# A nanobody against bacterial endoribonuclease L-PSP

The surface that this nanobody covered on bacterial endoribonuclease L-PSP comprised a short helix bearing proline, tryptophan and glutamate, a strand presenting an arginine, and loops that mixed charged and nonpolar side chains. Each effect reported here came from a computed assessment of a predicted structure, and nothing was measured.

Target sequence: MSRDQERVQRIHSGGPWETEVGYSRAIRVGDRVLVSGTTAARGDDEPIPADAGQQARMAIETIATALEQAGAQLADVVRVRLFVVDLPVNGEAVLAAHGDTLGAVRPVISTLGVAALVDPRLKVEIEVEAIAGSGDVYEG

Starting nanobody: EVQLVESGGGLVQAGGSLGLSCSASGLLYGSPIMGWYRQAPGKQREFVARIAINGRTKYADTVKGRFTISRDNAKNTVYLQMNSLKPEDTAVYYCSSEIGPDVEYWGQGTLVTVSS

The predicted pose of the binder on its target:
């Protein structure tokens, strides 16, 4: 199959999770960019705020950086999945953060309540898919 | 809340041995990666050893053959057996656990002093 021969670009997290568990921050195949589920966690010494909206904004900032490293931008995002701990309590703040950052892009979106994330401090995890260059074309 | 507590540090003669342990509590599930780092006075913290949940290990070149990392997954505990100790091994030893991408915890450290 010829599609198995497309070049794959990996955007690395730089941490041991990558090699010891098997993980990429993002991958790009052709124009398609997939960004792994991303939280407000940013490594050693970085605080995780209690507010779910702030966590969503931090996650989206990290996603934006990963997209940029892959030659894309937030405007290129076509799909968003929001995984929210305690959706009745945290969902509104997370959706507001999405609206303020990706709302004008109008991606397809799923909002899902989940029982837990890997750390009890985390209230939201966001994954996105982008098509590089899709945001440069005015939709008619 | 997640906490890591080291124990086993102390004063030991060069050529001697010392065992460190680190217990993790408050985890939602077992930690995929646990490890040890050390920091000598006036130096940057450096990697010593790590062990994945599947038992795969990695060691800094400076400790290979002398140090052994192991873990007890049922107790969420990681161990560092240090043999053939040298004065250069003197440092505060820190336990680490990475429970997700960019989600990591550190212990407060335990002092190991190797006298000549």
């Amino acid at each position: 199959m010829s599609r198995d021969q497309e070049r794959v670009q990996r955007i690395h997290s730089g941490g041991p999770w990558e090699t010891e568990v098997g993980y990429s921050r993002a991958i790009r195949v052709g124009d398609r960019v997939l960004v792994s589920g991303t939280t407000a966690a940013r490594g050693d010494d970085e605080p995780i705020p209690a507010d779910a909206g702030q966590q969503a904004r931090m996650a989206i900032e990290t996603i934006a950086t990963a997209l940029e490293q892959a030659g894309a931008q937030l405007a290129d995002v076509v799909r968003v999945r929001l995984f929210v701990v305690d959706l009745p309590v945290n969902g509104e703040a997370v959706l507001a953060a999405h609206g303020d950052t990706l709302g004008a892009v109008r991606p397809v979106i799923s909002t899902l309540g989940v029982a837990a994330l890997v750390d009890p401090r985390l209230k939201v995890e966001i994954e996105v898919e982008a098509i590089a260059g899709s945001g440069d074309v005015y939709e008619g | 809340e997640v906490q890591l507590v080291e124990s086993g540090g102390g004063l030991v003669q060069a050529g001697g041995s010392l065992g460190l342990s680190c217990s993790a509590s408050g985890l939602l599930y077992g930690s995929p990666i646990m490890g040890w780092y050390r920091q000598a006075p006036g130096k940057q913290r450096e990697f010593v050893a790590r062990i994945a949940i599947n038992g795969r290990t990695k060691y800094a070149d400076t400790v290979k053959g002398r140090f052994t990392i192991s873990r007890d997954n049922a107790k969420n505990t990681v161990y560092l057996q240090m043999n053939s100790l040298k004065p250069e091994d003197t440092a505060v030893y820190y336990c680490s656990s990475e429970i997700g991408p960019d989600v990591e915890y550190w212990g407060q450290g335990t002092l190991v002093t190797v006298s000549s």

Numbering runs sequentially along each chain and follows no antibody scheme. All substitutions were in the binder, and each mutant was compared with the parent sequence, meaning the best design up to that point.

## The target helix and the loop around D119

The first mutant changed I to Y at position 33 in CDR1, where isoleucine lay against the target's P16, W17, E20 and V21. The modelled interaction got weaker, and the parent sequence was kept. No reliable binding mode emerged, perhaps because tyrosine was too large to fit against the helix.

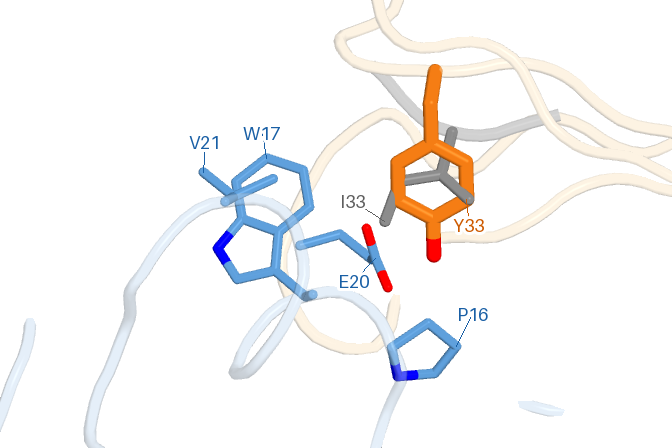
I to Y at position 33 beside target P16, W17, E20 and V21, with the old side chain gray, the new one orange and target residues blue. These views use one predicted model apiece and draw its polar contacts as dashes; some don't hold up in repeat predictions, and the text doesn't count them.

The next combined Y to A at position 29, I to R at position 99 and Y to D at position 105. Binder Y29 had touched target V118, I99 had touched D119, and Y105 had hydrogen-bonded to D119 and R121. A large predicted loss ruled the set out. The binder could not be placed with confidence, and lost nonpolar surface or a new carboxylate near D119 could have contributed.

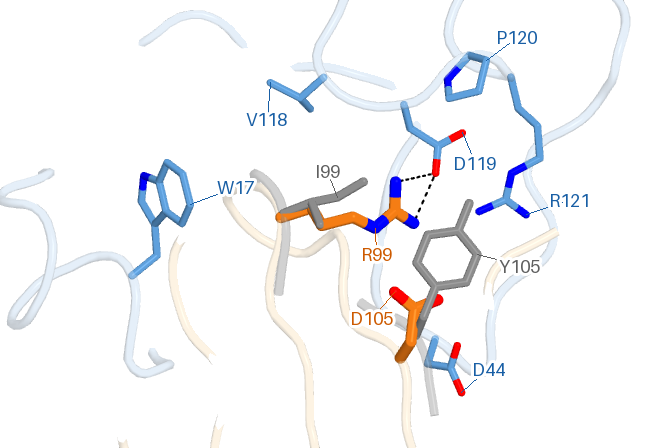
I to R at position 99 and Y to D at position 105, with target V118, D119 and R121.

In CDR3, E to I at position 98 replaced a glutamate resting on target P16 and W17. This was predicted to be advantageous and was carried forward. Isoleucine met the same partners, although binder E104 lost its hydrogen bond to the target's D44 backbone. A hydrocarbon probably suited these rings better than a charge, which is costly to remove from water.

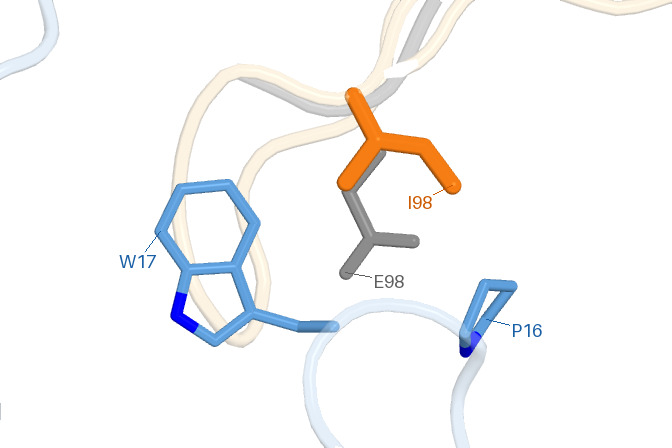
E to I at position 98, with target P16 and W17.

Another mutant carried L to S at position 28, P to N at position 32 and R to E at position 56. The leucine had contacted target D119 and P120, the proline W17, and the arginine E20, through a salt bridge and a hydrogen bond to its backbone. The combination was expected to reduce affinity and was dropped. Binder S28 bonded to the target's L117 backbone, but N32 and E56 found no lasting partners, and I33 left target P16 and W17. Poorer packing and the charge reversal were both plausible causes.

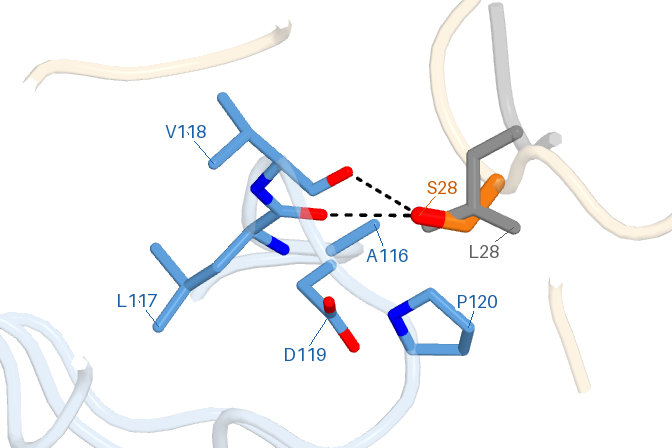
L to S at position 28, with target L117, D119 and P120.

R to Y at position 50 came with I to V at position 99 and Y to N at position 105. The arginine had touched target P16 and formed a salt bridge with E20, the isoleucine had met D119, and the tyrosine had lain against and bonded to D119 and R121. The modelled interaction got stronger, and all three entered the parent sequence. Binder Y50 packed against P16 and E20 and hydrogen-bonded to the latter, V99 met V118, and N105 preserved the hydrogen bonds with less bulk. Binder R56, V103 and E104 also gained packing against target E20, L122 and G43, respectively, suggesting a closer fit that could not be credited to any one substitution.

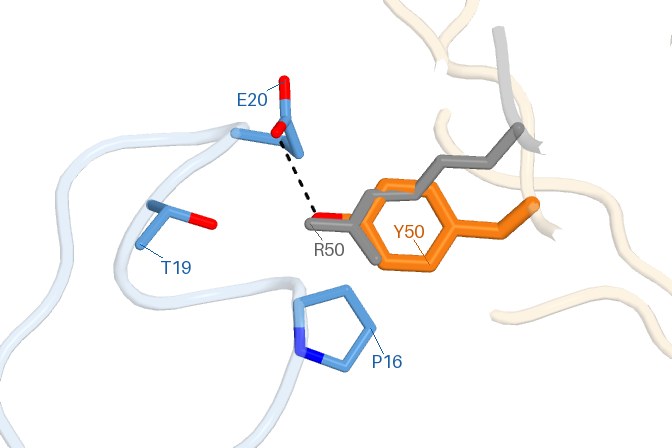
R to Y at position 50, with target P16, T19 and E20.

## CDR3 between the target loops

L to T at position 28, V to I at position 99 and E to D at position 104 were made together. The leucine had touched target D119 and P120, and the valine V118. The glutamate had touched G43, bonded to the D44 backbone and used its own backbone to bond to R121. The set was predicted to be severely damaging and was discarded. With no dependable arrangement of the complex, contacts offered no explanation.

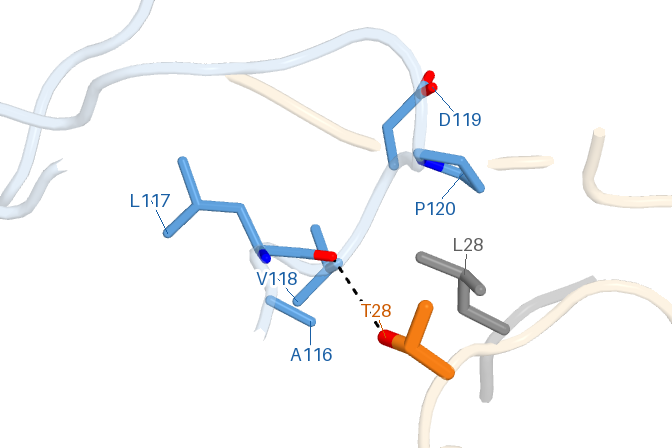
L to T at position 28, with target V118, D119 and P120.

V to Y at position 103 enlarged a side chain nestled among target A41, V118, D119 and L122. The modelled interaction got much weaker, so valine stayed. Tyrosine reached target T39 and hydrogen-bonded to E125, but the binder moved, pulling its V2 and L28 off target P120. The ring apparently needed more room than the site offered.

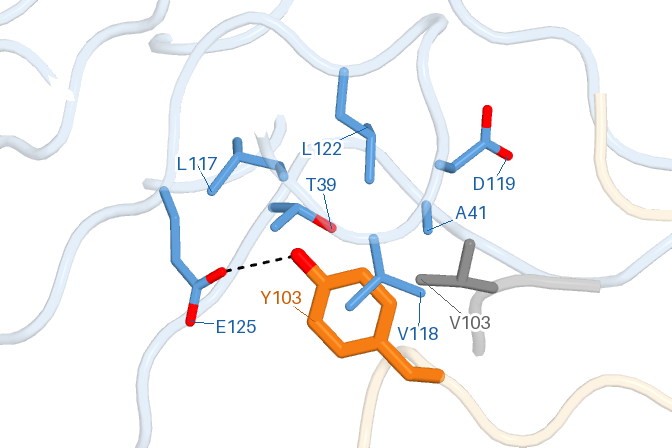
V to Y at position 103, with target T39, A41, V118, L122 and E125.

Y to W at position 50 was joined by G to L at position 100 and E to D at position 104. The tyrosine had engaged target P16 and E20, the glycine had grazed W17 and V118, and the glutamate had met G43, D44 and R121. The predicted loss was large, and none was retained. The binder's placement became uncertain, possibly through crowding by the larger side chains or the shorter reach of aspartate.

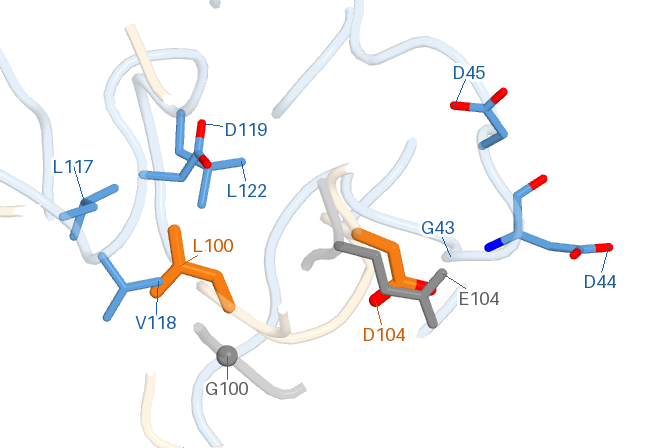
E to D at position 104 and G to L at position 100, overlaid on the parent's pose, with target G43, D44 and V118.

A further mutant had I to H at position 33, Y to N at position 50 and G to S at position 100. The isoleucine and tyrosine had both covered target P16 and E20, the isoleucine also met W17, and the glycine had brushed W17 and V118. Affinity was expected to fall sharply, and the parent sequence stood. No convincing complex formed, perhaps because polar groups covered the helix poorly.

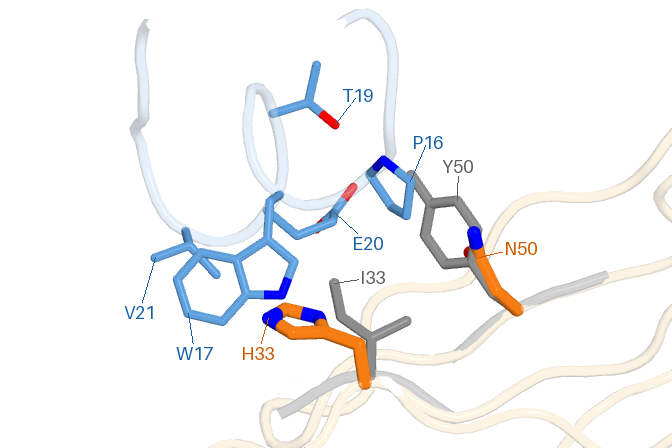
I to H at position 33 and Y to N at position 50, overlaid on the parent's pose, with target P16, W17 and E20.

G to V at position 100 altered only that glycine, with its faint contact to target W17 and V118. It was predicted to be highly damaging and was not kept. Valine packed against V118 and the binder's V99 backbone bonded to W17, but binder V2 and L28 lost their hold on the loop around target P120. Glycine's small size or backbone freedom probably mattered more than its direct contacts.

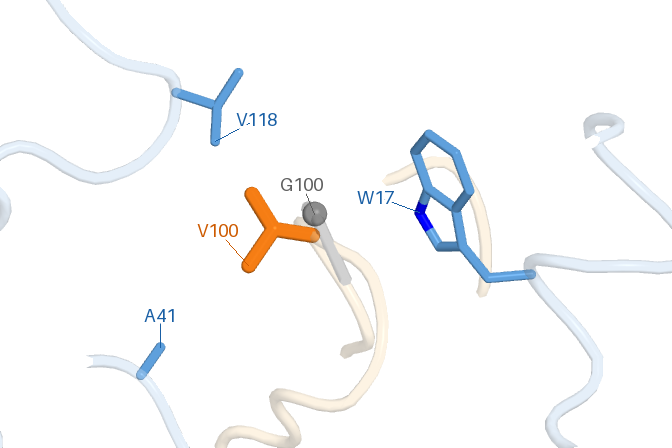
G to V at position 100, with target W17, A41 and V118.

Next came A to F at position 52, V to T at position 99 and D to N at position 102. The alanine had touched target E20 and the valine V118, while the aspartate had formed a salt bridge with R25 and lain along A41 to G43. A predicted loss left the parent sequence unchanged. Binder N102 kept the loop contacts without the salt bridge, T99 made only glancing contact, and F52 met target E20 while binder I33 and Y50 lost it. Any of these changes could have been responsible.

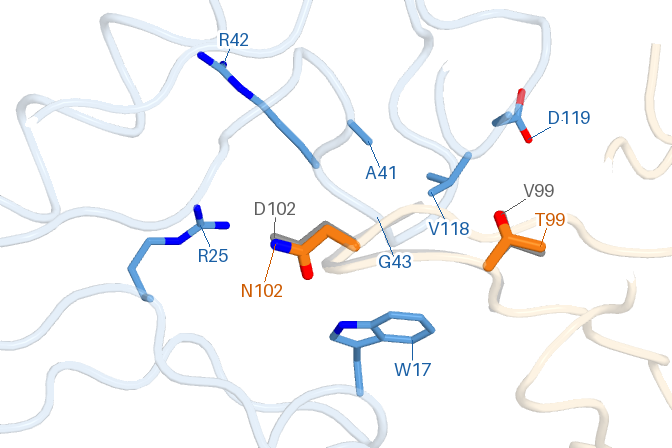
D to N at position 102 and V to T at position 99, with target R25, R42, G43 and V118.

## CDR1 and the neighbouring binder loops

L to I at position 28 moved the branch point of a side chain lying on target D119 and P120. The substitution was expected to enhance affinity and was adopted. Isoleucine kept those partners and added V118, so its shape seemed to follow this loop more closely.

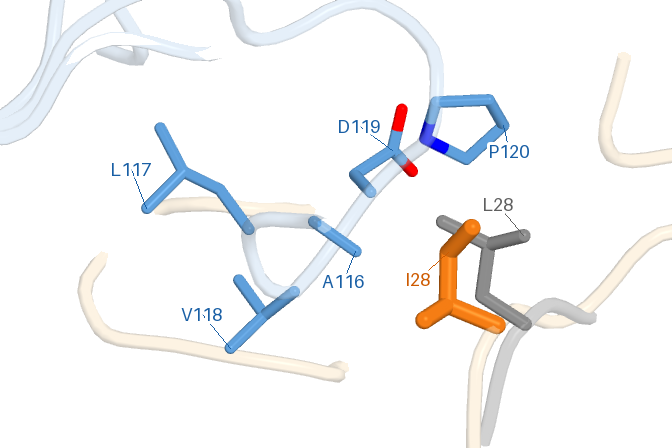
L to I at position 28, with target V118, D119 and P120.

I to V at position 28 was combined with G to D at position 100 and P to I at position 101. The isoleucine had spanned target V118 to P120, the glycine had skimmed W17 and V118, and the proline had rested on W17 and Y23. The modelled interaction got far weaker, and the mutant was set aside. The binder shifted, its Y29 and P32 leaving target V118 and W17. Binder D100 bonded to target T39 but approached the like-charged E125, while I101 met Y23, R25 and S36. Replacing the glycine and proline may have reshaped CDR3.

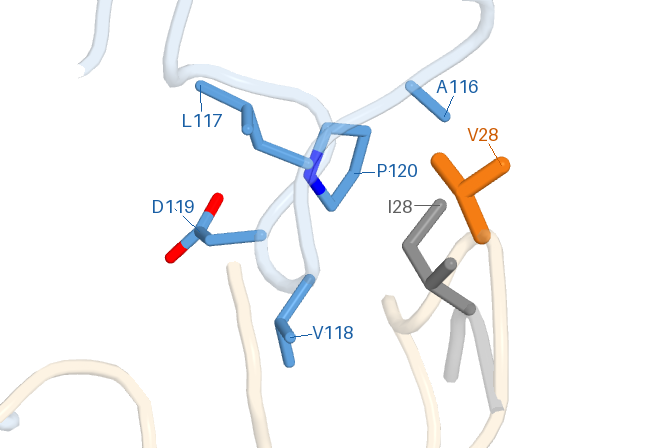
I to V at position 28, with target A116, V118 and P120.

E to Y at position 104 replaced a glutamate that touched target G43 and bonded to the D44 backbone, close to that residue's negative charge. It was predicted to be tolerated, with little change, and was not adopted. Tyrosine kept the G43 contact and the backbone bond to target R121, while binder I98 lost contact with W17. Relief of repulsion may have offset the lost interactions.

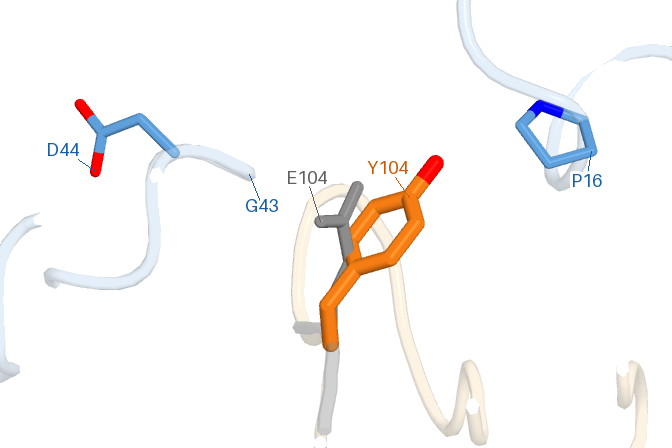
E to Y at position 104, with target P16, G43 and D44.

Another mutant brought I to V at position 28, P to M at position 32 and I to P at position 98. The old residues had touched, in turn, target V118 to P120, W17, and both P16 and W17. It was expected to reduce affinity greatly and was rejected. In a displaced complex, binder V28 met target A116 and P120, M32 had no consistent partner, and P98 lay on W17 and V21. Removing one proline and adding another may have altered both binder loops.

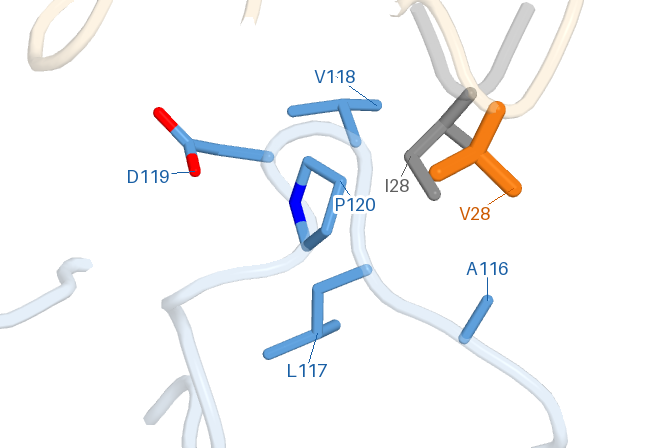
I to V at position 28, with target A116, V118, D119 and P120.

## CDR2 and CDR3 around the helix

I to V at position 53 shortened a CDR2 residue with no persistent target contact. The modelled interaction was essentially unchanged, and isoleucine remained. Valine likewise made no lasting contact, which probably explained the indifference.

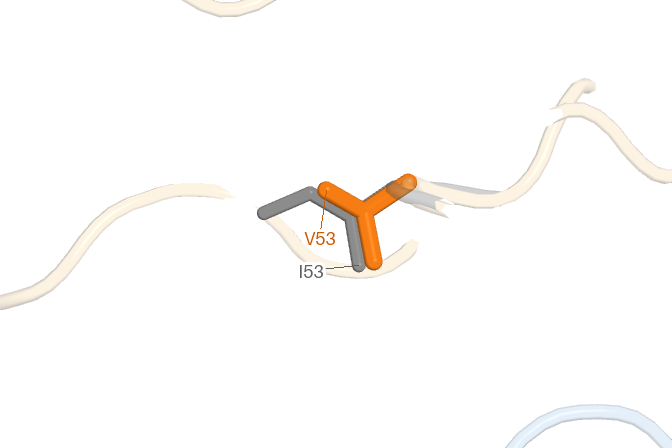
I to V at position 53, with no target residue near enough to be drawn.

Y to S at position 29 accompanied G to P at position 100 and P to R at position 101. The tyrosine had covered target V118, the glycine had lightly met W17 and V118, and the proline had lain on W17 and Y23. The result was a large predicted loss, and the parent sequence was kept. No trustworthy binding mode remained, consistent with lost packing or a distorted CDR3.

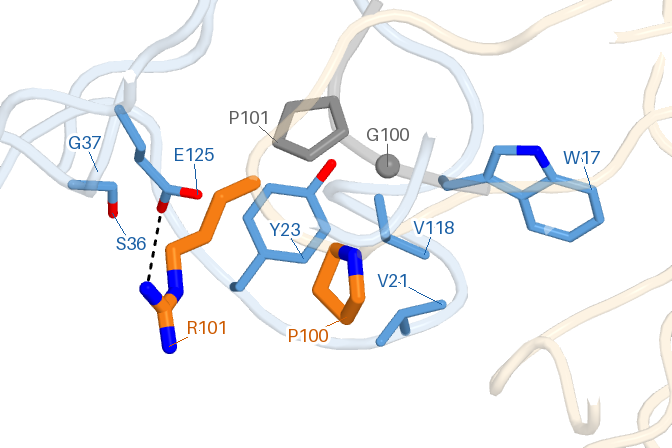
P to R at position 101 and G to P at position 100, with target W17, Y23 and V118.

A to V at position 52, I to L at position 98 and E to Y at position 104 were introduced together. The alanine had touched target E20, the isoleucine P16 and W17, and the glutamate G43, D44 and R121. This gave a predicted gain, and all three were kept. The partners stayed the same, except that Y104 no longer engaged D44. Since that substitution had been neutral alone, subtler packing at 52 or 98, or the combination, was the likelier cause.

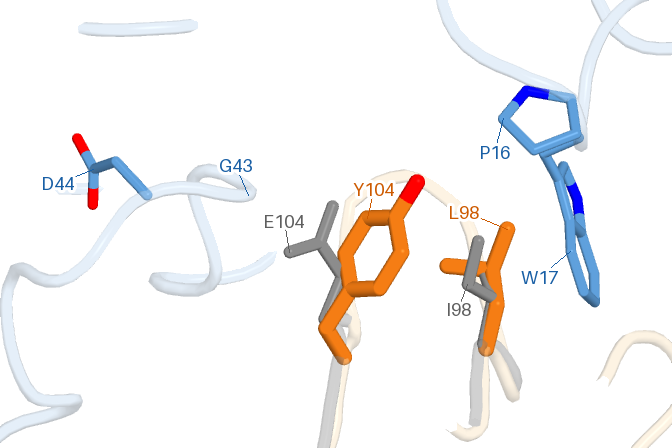
E to Y at position 104 and I to L at position 98, with target P16, W17, G43 and D44.

## The interface as a whole

This last mutant was the best design, with a confidently modelled interface and a far stronger predicted interaction than the start. Its new residues were I28, Y50, V52, L98, V99, Y104 and N105.

Final nanobody: EVQLVESGGGLVQAGGSLGLSCSASGLIYGSPIMGWYRQAPGKQREFVAYIVINGRTKYADTVKGRFTISRDNAKNTVYLQMNSLKPEDTAVYYCSSLVGPDVYNWGQGTLVTVSS

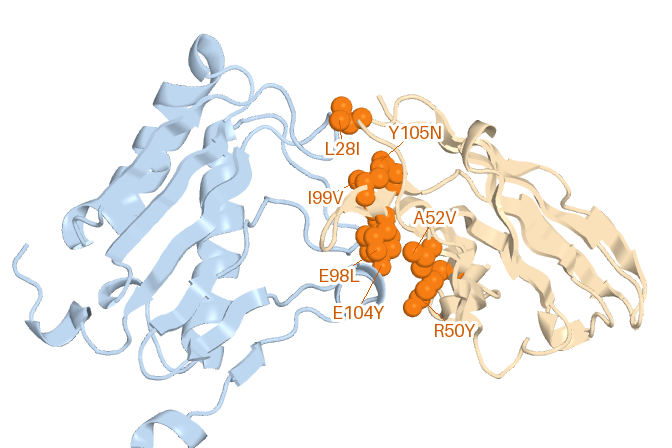
The final complex, with the target pale blue, the binder pale orange and side chains that differ from the start as orange spheres.

The predictions favored closely fitted nonpolar side chains on two target patches. Binder P32, I33, P101 and an aliphatic residue at 98 covered the area around P16 and W17, while binder I28, Y29, V99 and V103 covered the loop from V118 to L122. Around them, the favored polar groups were Y50 and R56 facing target E20, a carboxylate at 102 facing R25, and a neutral hydrogen-bonding side chain at 105 facing D119 and R121. Single substitutions supported the preferences at 28, 33, 98, 100 and 103, whereas the others rested on contacts and combined mutants.

Position 53 accepted valine and position 104 accepted tyrosine. The predictions argued against tyrosine's bulk at 33 or 103, a negative charge at 98, and replacing glycine at 100. New hydrogen bonds did not compensate when established packing was lost elsewhere.